Engineer: The target is a nucleotide-binding universal stress protein of the UspA family, from Alphaproteobacteria: MYKNILVPVAPDHGAVIGNSMKAARALLAPGGTITVLTVIEAIPSYISQYLPQDQQDRNVAETEAQLAAEFAGQDGVGVLVKVGHAAQTILDVAEEAGHDCVVIASHRPGLQDYFLGSTAARVVRHAQCGVHVLR

The starting nanobody, numbered sequentially along its chain, is: QVQLVESGGGLVQAGGSLRLSCAASGSDFDSYLMGWYRQAPGKQRELVAAITSLGFPVYADSVKGRFTLSRDNAKNTVYLQMNSLKPEDTAVYYCNVNGYGTYWGQGTQVTVSS

This is the structural model for those sequences.
Amino acid sequence: MYKNILVPVAPDHGAVIGNSMKAARALLAPGGTITVLTVIEAIPSYISQYLPQDQQDRNVAETEAQLAAEFAGQDGVGVLVKVGHAAQTILDVAEEAGHDCVVIASHRPGLQDYFLGSTAARVVRHAQCGVHVLR
Amino acid sequence: QVQLVESGGGLVQAGGSLRLSCAASGSDFDSYLMGWYRQAPGKQRELVAAITSLGFPVYADSVKGRFTLSRDNAKNTVYLQMNSLKPEDTAVYYCNVNGYGTYWGQGTQVTVSS
């Protein structure tokens, strides 16, 4: 049983988040917490010059508000939004916040960009804590 | 050690106003989401208003134009000015600070009579 579980999710996570949350709750010790993390890639500078100066900050704030509203009714569930590389950011957050487990989904073959599959692989390889991978 | 102290709830007639405050102590929350949630009897807790980690205010649709959120960063305190209150605003209001961890206040009752 884990006390501080990290659940990374894609920005438009759909039904995948439900399975990850179910797994996280099954693994969670009494009184433990779950953090839902979304990692947003930085807007490249060659694109950002054509956007409002604070566009990335507004994207982050909008995502944070949507997650906070989505999980508002669930005790012990917090939300976190970060900008960065997915796998490295997940690993950094897990270490910084003392997460003892990461519950991470892999993309299903044929439906999704294989990039998220490589995210799970890197997290499994480098995490200093438990990792639970969903298919 | 994190503490959240809520105040300002009470009984008010429909159309009236209340101002809630939540003071956070025990850590630096400058980059945390801070705000207010509410739970009415028999219902799930819902987001009312929050200042996001980057300082943007957000409001539930049901309170837009009636509630105003403000923040005093020097005191790590958020305020919720609630105007034009309706009986459906009756709930326990909870302060929340959310980021690398999530922390809840004890709740303050707001009752709006018709």

Analyst: All structures and binding changes here come from computational modelling, not measurement.

Engineer: What happens with isoleucine in place of Phe56, in the binder's CDR2?

Analyst: Predicted binding is improved. Phenylalanine lay against the target's helical Asp57 and Arg58, whereas isoleucine meets Asp57 and Ala61. A compact, branched side chain may fit better beside the small alanine. This design becomes the template, the basis for further changes.

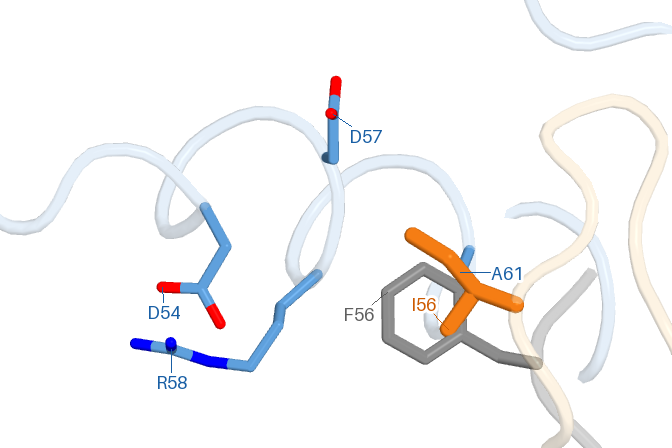
Isoleucine in place of Phe56 near the target's Asp57, Arg58 and Ala61, with the old side chain gray, the new one orange and target residues blue. Each close-up shows one of several predicted models, with close polar atoms joined by dashes; the description keeps to bonds found in a majority of the models.

Engineer: How about phenylalanine in place of Leu33 in CDR1, with glutamine in place of Thr52 and serine in place of Leu54 in CDR2?

Analyst: Predicted binding is greatly reduced. The original residues lined the target's helix: Leu33 at Glu64 and Ala65, Thr52 at Ala61 and Glu64, and Leu54 at Asp57 and Val60. No reliable pose emerges, and the three effects cannot be separated.

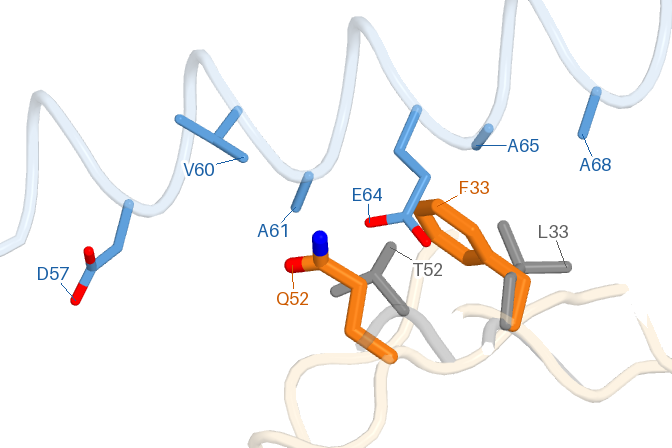
Phenylalanine at 33 and glutamine at 52, overlaid on the template's pose near the target's Ala61, Glu64 and Ala65.

Engineer: And serine in place of Leu54, with threonine in place of Gly101 and alanine in place of Thr102 in CDR3?

Analyst: The combination is predicted to be helpful, and becomes the template. Serine gives up leucine's contacts, and alanine only brushes the target's Val77 and Gly78, where threonine rested on Val77. Meanwhile, position 101 goes from grazing Gly78 to packing against the target's strand residue Thr33. That added surface may outweigh the losses, though no change is isolated.

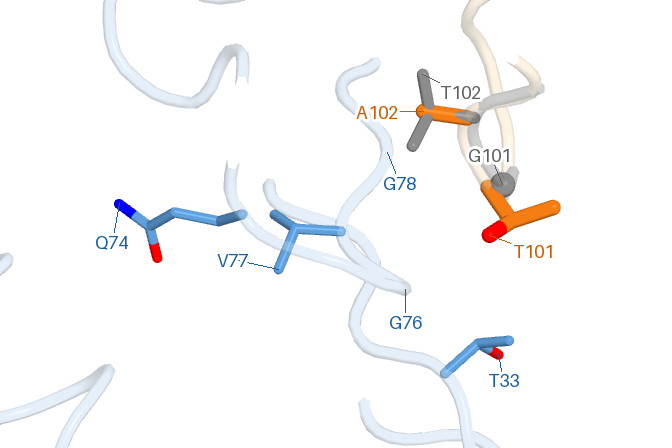
Threonine at 101 and alanine at 102 beside the target's Thr33, Val77 and Gly78.

Engineer: What does valine in place of Tyr100 do in CDR3?

Analyst: It sharply reduces predicted binding. Tyrosine packed against the target's Leu80 and Ala97 while its backbone hydrogen-bonded to Thr35. With valine, the model cannot place the binder confidently. This template may depend on the ring's larger surface.

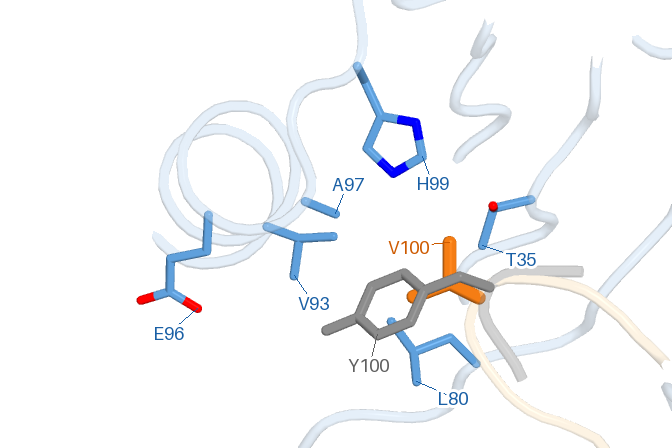
Valine in place of Tyr100 near the target's Thr35, Leu80 and Ala97.

Engineer: Take aspartate in place of Asn98, also in CDR3.

Analyst: That is predicted to be very harmful. Asparagine hydrogen-bonded to the backbone of the target's Val79, and the aspartate design has no dependable pose. Aspartate is similar in shape but charged and unable to donate a side-chain hydrogen bond, which may matter at this strand.

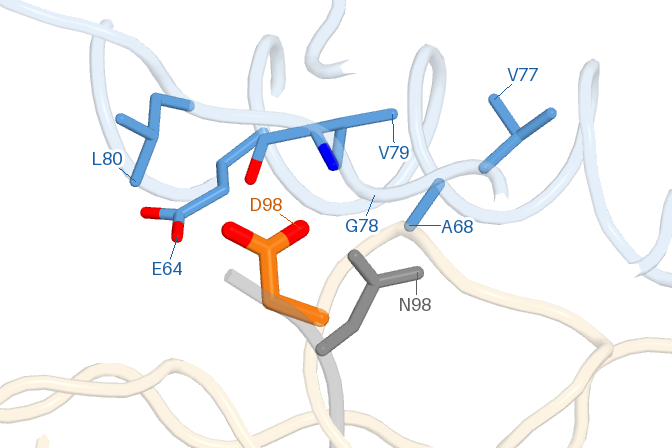
Aspartate in place of Asn98, overlaid on the template's pose near the target's Gly78 and Val79.

Engineer: What about methionine in place of Tyr100?

Analyst: Predicted binding is much reduced. Methionine keeps neither the packing on the target's Leu80 and Ala97 nor the backbone bond to Thr35. The binder shifts, and its framework Arg45 forms a salt bridge with the target's Asp75. Being hydrophobic is apparently not enough at position 100.

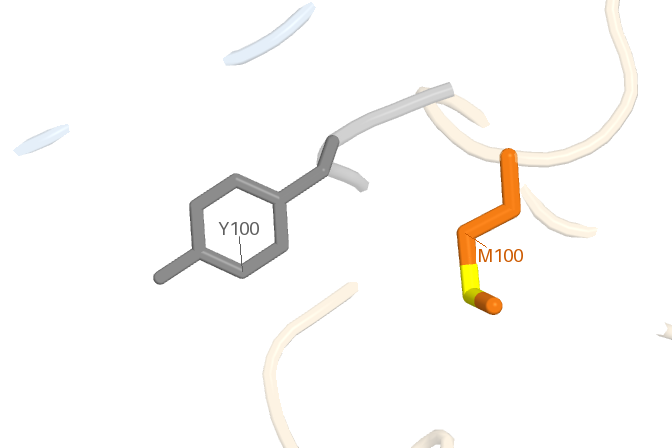
Methionine in place of Tyr100, with the template overlaid on the new design's pose.

Engineer: Suppose we combine phenylalanine in place of Leu33, alanine in place of Ser53 in CDR2, and valine in place of Tyr100.

Analyst: Together they are predicted to be harmful. Phenylalanine adds the target's Ala68 to leucine's contacts, and neither residue at 53 steadily touches the target. Valine loses tyrosine's contacts, and the binder's Thr101 leaves the target's Thr33. A looser CDR3 may contribute to the decline.

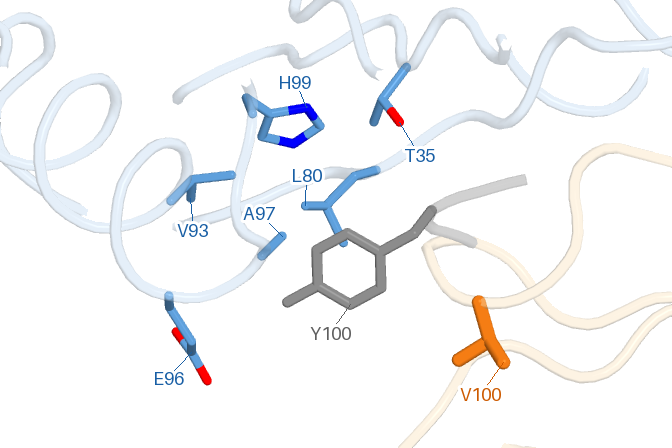
Valine in place of Tyr100 near the target's Thr35, Leu80 and Ala97.

Engineer: And phenylalanine in place of Leu33, lysine in place of Ser54 and arginine in place of Thr101?

Analyst: Predicted binding is reduced. Phenylalanine again reaches the target's Ala68. Lysine restores packing on Asp57 and Val60 and forms a salt bridge with Asp57, while arginine keeps threonine's contact with Thr33. The binder's Val58 loses the target's Glu62, but these mostly richer contacts do not explain the decline.

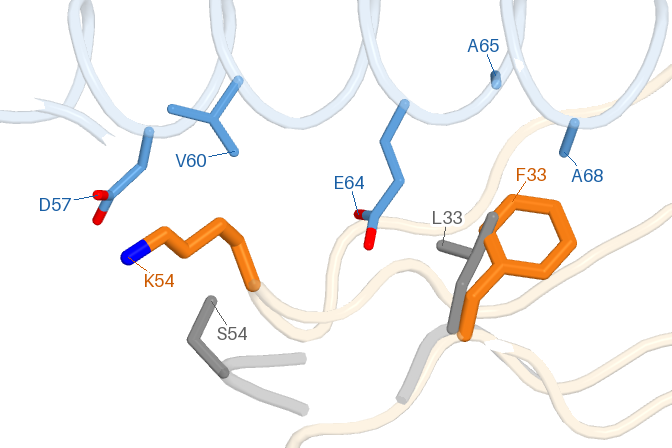
Phenylalanine at 33 and lysine at 54 along the target's Asp57, Val60, Glu64 and Ala68.

Engineer: How does the design fare with lysine in place of Ser54, valine in place of Tyr100 and arginine in place of Thr101?

Analyst: Predicted binding is improved, making this the template. Lysine pairs its positive charge with the target's Asp57, where serine had no lasting contact, and arginine stays against Thr33. Valine now preserves tyrosine's packing on Leu80 and Ala97 and the backbone bond to Thr35. Since valine alone was harmful, its partners probably help hold it in place, but the gain belongs to the set.

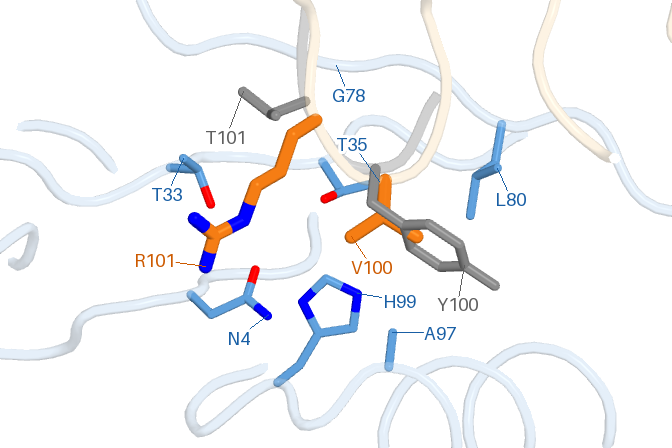
Valine at 100 and arginine at 101 beside the target's Thr33, Thr35, Leu80 and Ala97.

Engineer: What comes of tryptophan in place of Gly99, in CDR3?

Analyst: It is predicted to be strongly harmful. Glycine made a backbone-to-backbone hydrogen bond with the target's Val79, whereas tryptophan merely skims Leu80. The binder's framework Tyr37 also loses its hold on the target's Ala69. Having no side chain probably lets glycine bring the loop close to the strand.

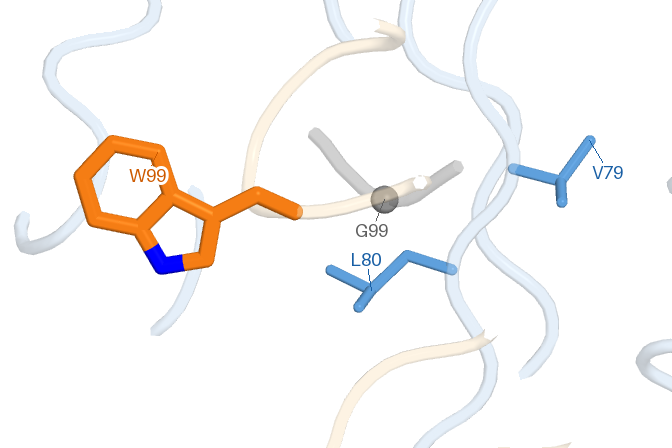
Tryptophan in place of Gly99 beside the target's Val79 and Leu80.

Engineer: Consider methionine in place of Ala50 in CDR2, phenylalanine in place of Asn98 and serine in place of Gly99.

Analyst: Predicted binding is greatly reduced. Methionine packs on the target's Ala65 and Ala68, where alanine scarcely reached Ala65, and phenylalanine covers Ala68, Ala72, Gly78 and Val79. But both hydrogen bonds to Val79 disappear, with serine only grazing the strand, and the binder's Val100 loses Thr35 and Ala97. Extra nonpolar surface seems a poor substitute for those bonds.

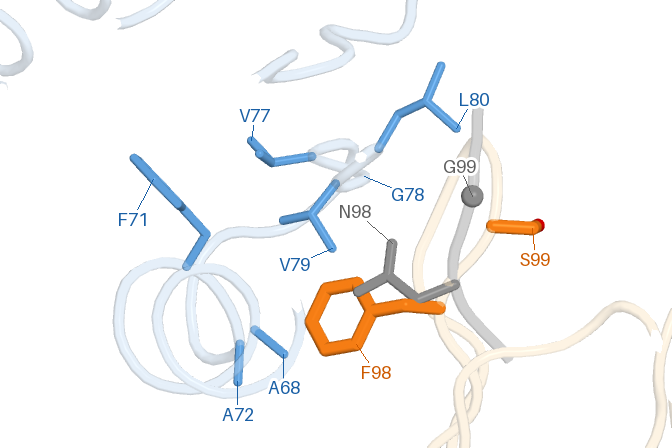
Phenylalanine at 98 and serine at 99 near the target's Ala68, Ala72 and Val79.

Engineer: What about valine in place of Ile56, tyrosine in place of Gly99 and histidine in place of Arg101?

Analyst: Predicted binding is heavily reduced. The old residues engaged the target's Arg58 and Ala61, Val79, and Thr33, respectively, and no trustworthy pose remains. Bulk at 99 is a plausible cause, given the tryptophan result, but the other changes could contribute.

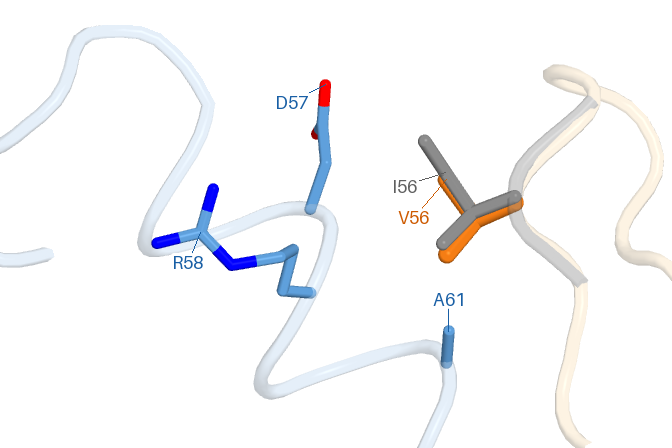
Valine in place of Ile56, overlaid on the template's pose near the target's Arg58 and Ala61.

Engineer: And methionine in place of Ile56?

Analyst: That change is predicted to be harmful. Methionine touches the target's Arg58 and Ala61 just as isoleucine did, but the binder's Tyr37 loses Ala69 and its Val58 loses Ala61, despite new contacts elsewhere. The stiffer, branched isoleucine may seat the binder better on the helix.

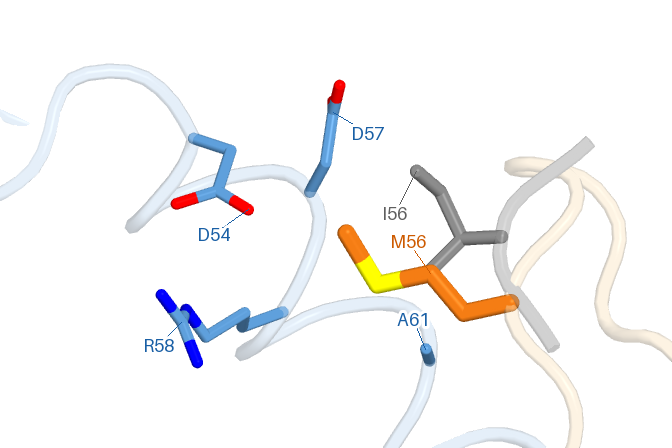
Methionine in place of Ile56 beside the target's Arg58 and Ala61.

Engineer: What does phenylalanine in place of Leu33 do by itself?

Analyst: It reduces predicted binding. Leucine touched the target's Glu64, and the ring extends to Ala65 and Ala68 too. However, the binder's Tyr37 loses its hydrogen bond to the backbone of Ala69, so the bulk may disturb the fit. This could also account for some of the earlier losses involving this change.

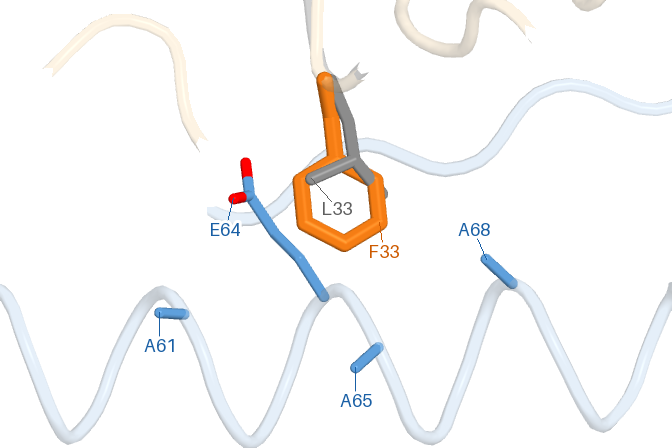
Phenylalanine in place of Leu33 against the target's Glu64, Ala65 and Ala68.

Engineer: How about serine in place of Thr52 and leucine in place of Val58 in CDR2, plus histidine in place of Asn98?

Analyst: The set is predicted to be very harmful. Serine still touches the target's Ala61, and leucine keeps Ala61 while trading Ala65 for Glu62. Histidine rests on Ala68 and Val79 without asparagine's hydrogen bond. That loss fits the other replacements at 98, although it is not isolated here.

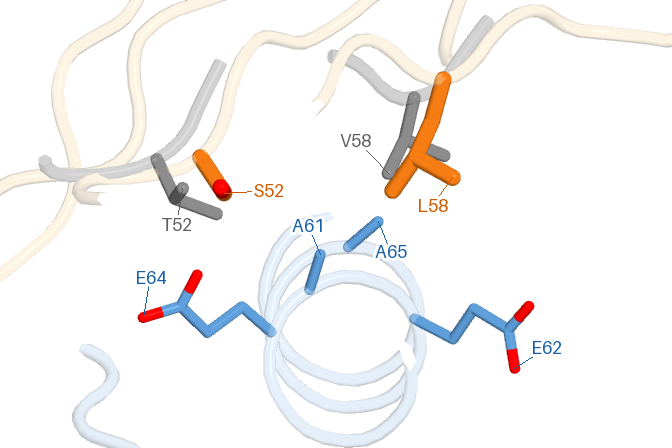
Serine at 52 and leucine at 58 near the target's Ala61, Glu62 and Ala65.

Engineer: And isoleucine in place of Thr52?

Analyst: Predicted binding is sharply reduced. Threonine sat against the target's Ala61, and isoleucine yields no convincing pose. It is larger and lacks the hydroxyl, so size or polarity could matter, but the contacts do not say which.

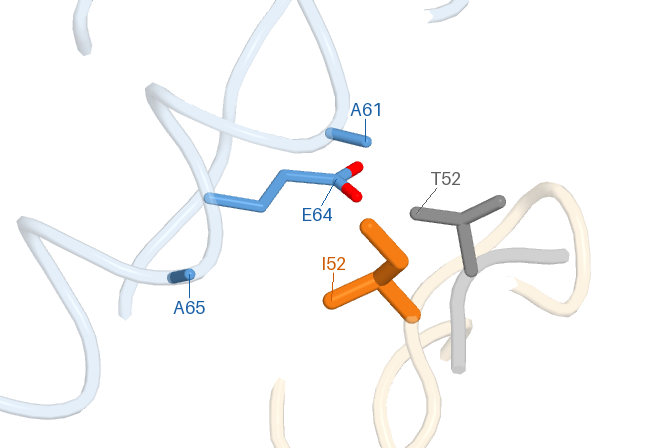
Isoleucine in place of Thr52 near the target's Ala61, Glu64 and Ala65.

Engineer: Take aspartate in place of Ile56, threonine in place of Gly99 and leucine in place of Val100.

Analyst: Predicted binding is much reduced. The binder docks differently: aspartate leaves the target's Arg58 and Ala61, and threonine loses glycine's bond to Val79, just brushing Leu80. Leucine keeps Ala97 but exchanges Leu80 and Thr35 for the target's Glu96 and a backbone bond to its His99. Disturbing helix and strand contacts together probably unseats the binder.

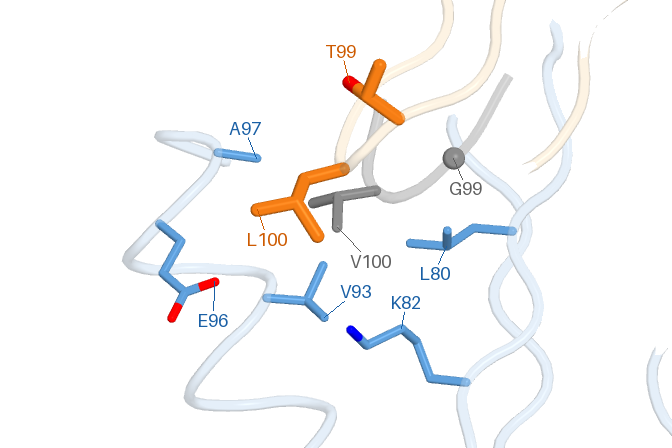
Threonine at 99 and leucine at 100 near the target's Leu80, Glu96 and Ala97, with the template overlaid on the new pose.

Engineer: What about lysine in place of Leu33, arginine in place of Val58 and glutamate in place of Val100?

Analyst: These are predicted to be severely harmful, leaving no credible pose. Leucine lay on the target's Glu64, Val58 on Ala61 and Ala65, and Val100 on Leu80 and Ala97. Charges are costly to bury against such largely nonpolar surfaces, which may explain the combined result.

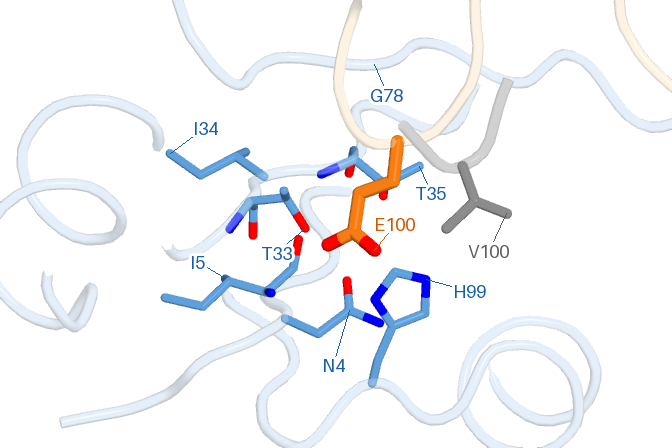
Glutamate in place of Val100, overlaid on the template's pose near the target's Thr33, Thr35 and His99.

Engineer: Which design comes out best overall?

Analyst: The one carrying Lys54, Ile56, Val100, Arg101 and Ala102. Its predicted binding is greatly improved over the start, and its modelled interface is confident: QVQLVESGGGLVQAGGSLRLSCAASGSDFDSYLMGWYRQAPGKQRELVAAITSKGIPVYADSVKGRFTLSRDNAKNTVYLQMNSLKPEDTAVYYCNVNGVRAYWGQGTQVTVSS

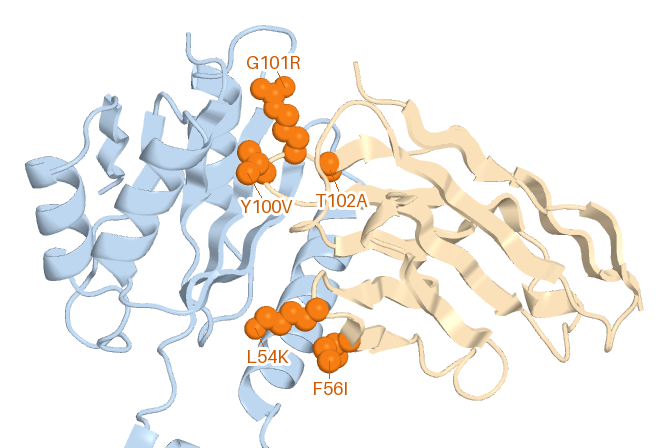
The final complex, with the target pale blue, the binder pale orange and side chains that differ from the start as orange spheres.

Engineer: So what does this target want from a binder?

Analyst: Along the target's helix, the predictions favor modestly sized binder residues: Leu33 at Glu64, Thr52 and Ile56 at Ala61, and Val58 at Ala61 and Ala65. The framework's Tyr37 bonds to the target's Ala69 and joins Trp104 against Ala72.

At the target's strands, they favor the binder's Asn98 and Gly99 for hydrogen bonds to Val79, with a hydrophobic residue at 100 against Leu80 and Ala97. Tyrosine serves there, while valine is favored only alongside Lys54, which pairs with the target's Asp57, and Arg101, which packs on its Thr33.

They argue against replacing Asn98 or Gly99, adding bulk at 33 or 52, using methionine at 56 or 100, and putting charges at 33, 58 and 100 together. Extra packing rarely improves predicted binding when it costs the hydrogen bonds to the target's backbone.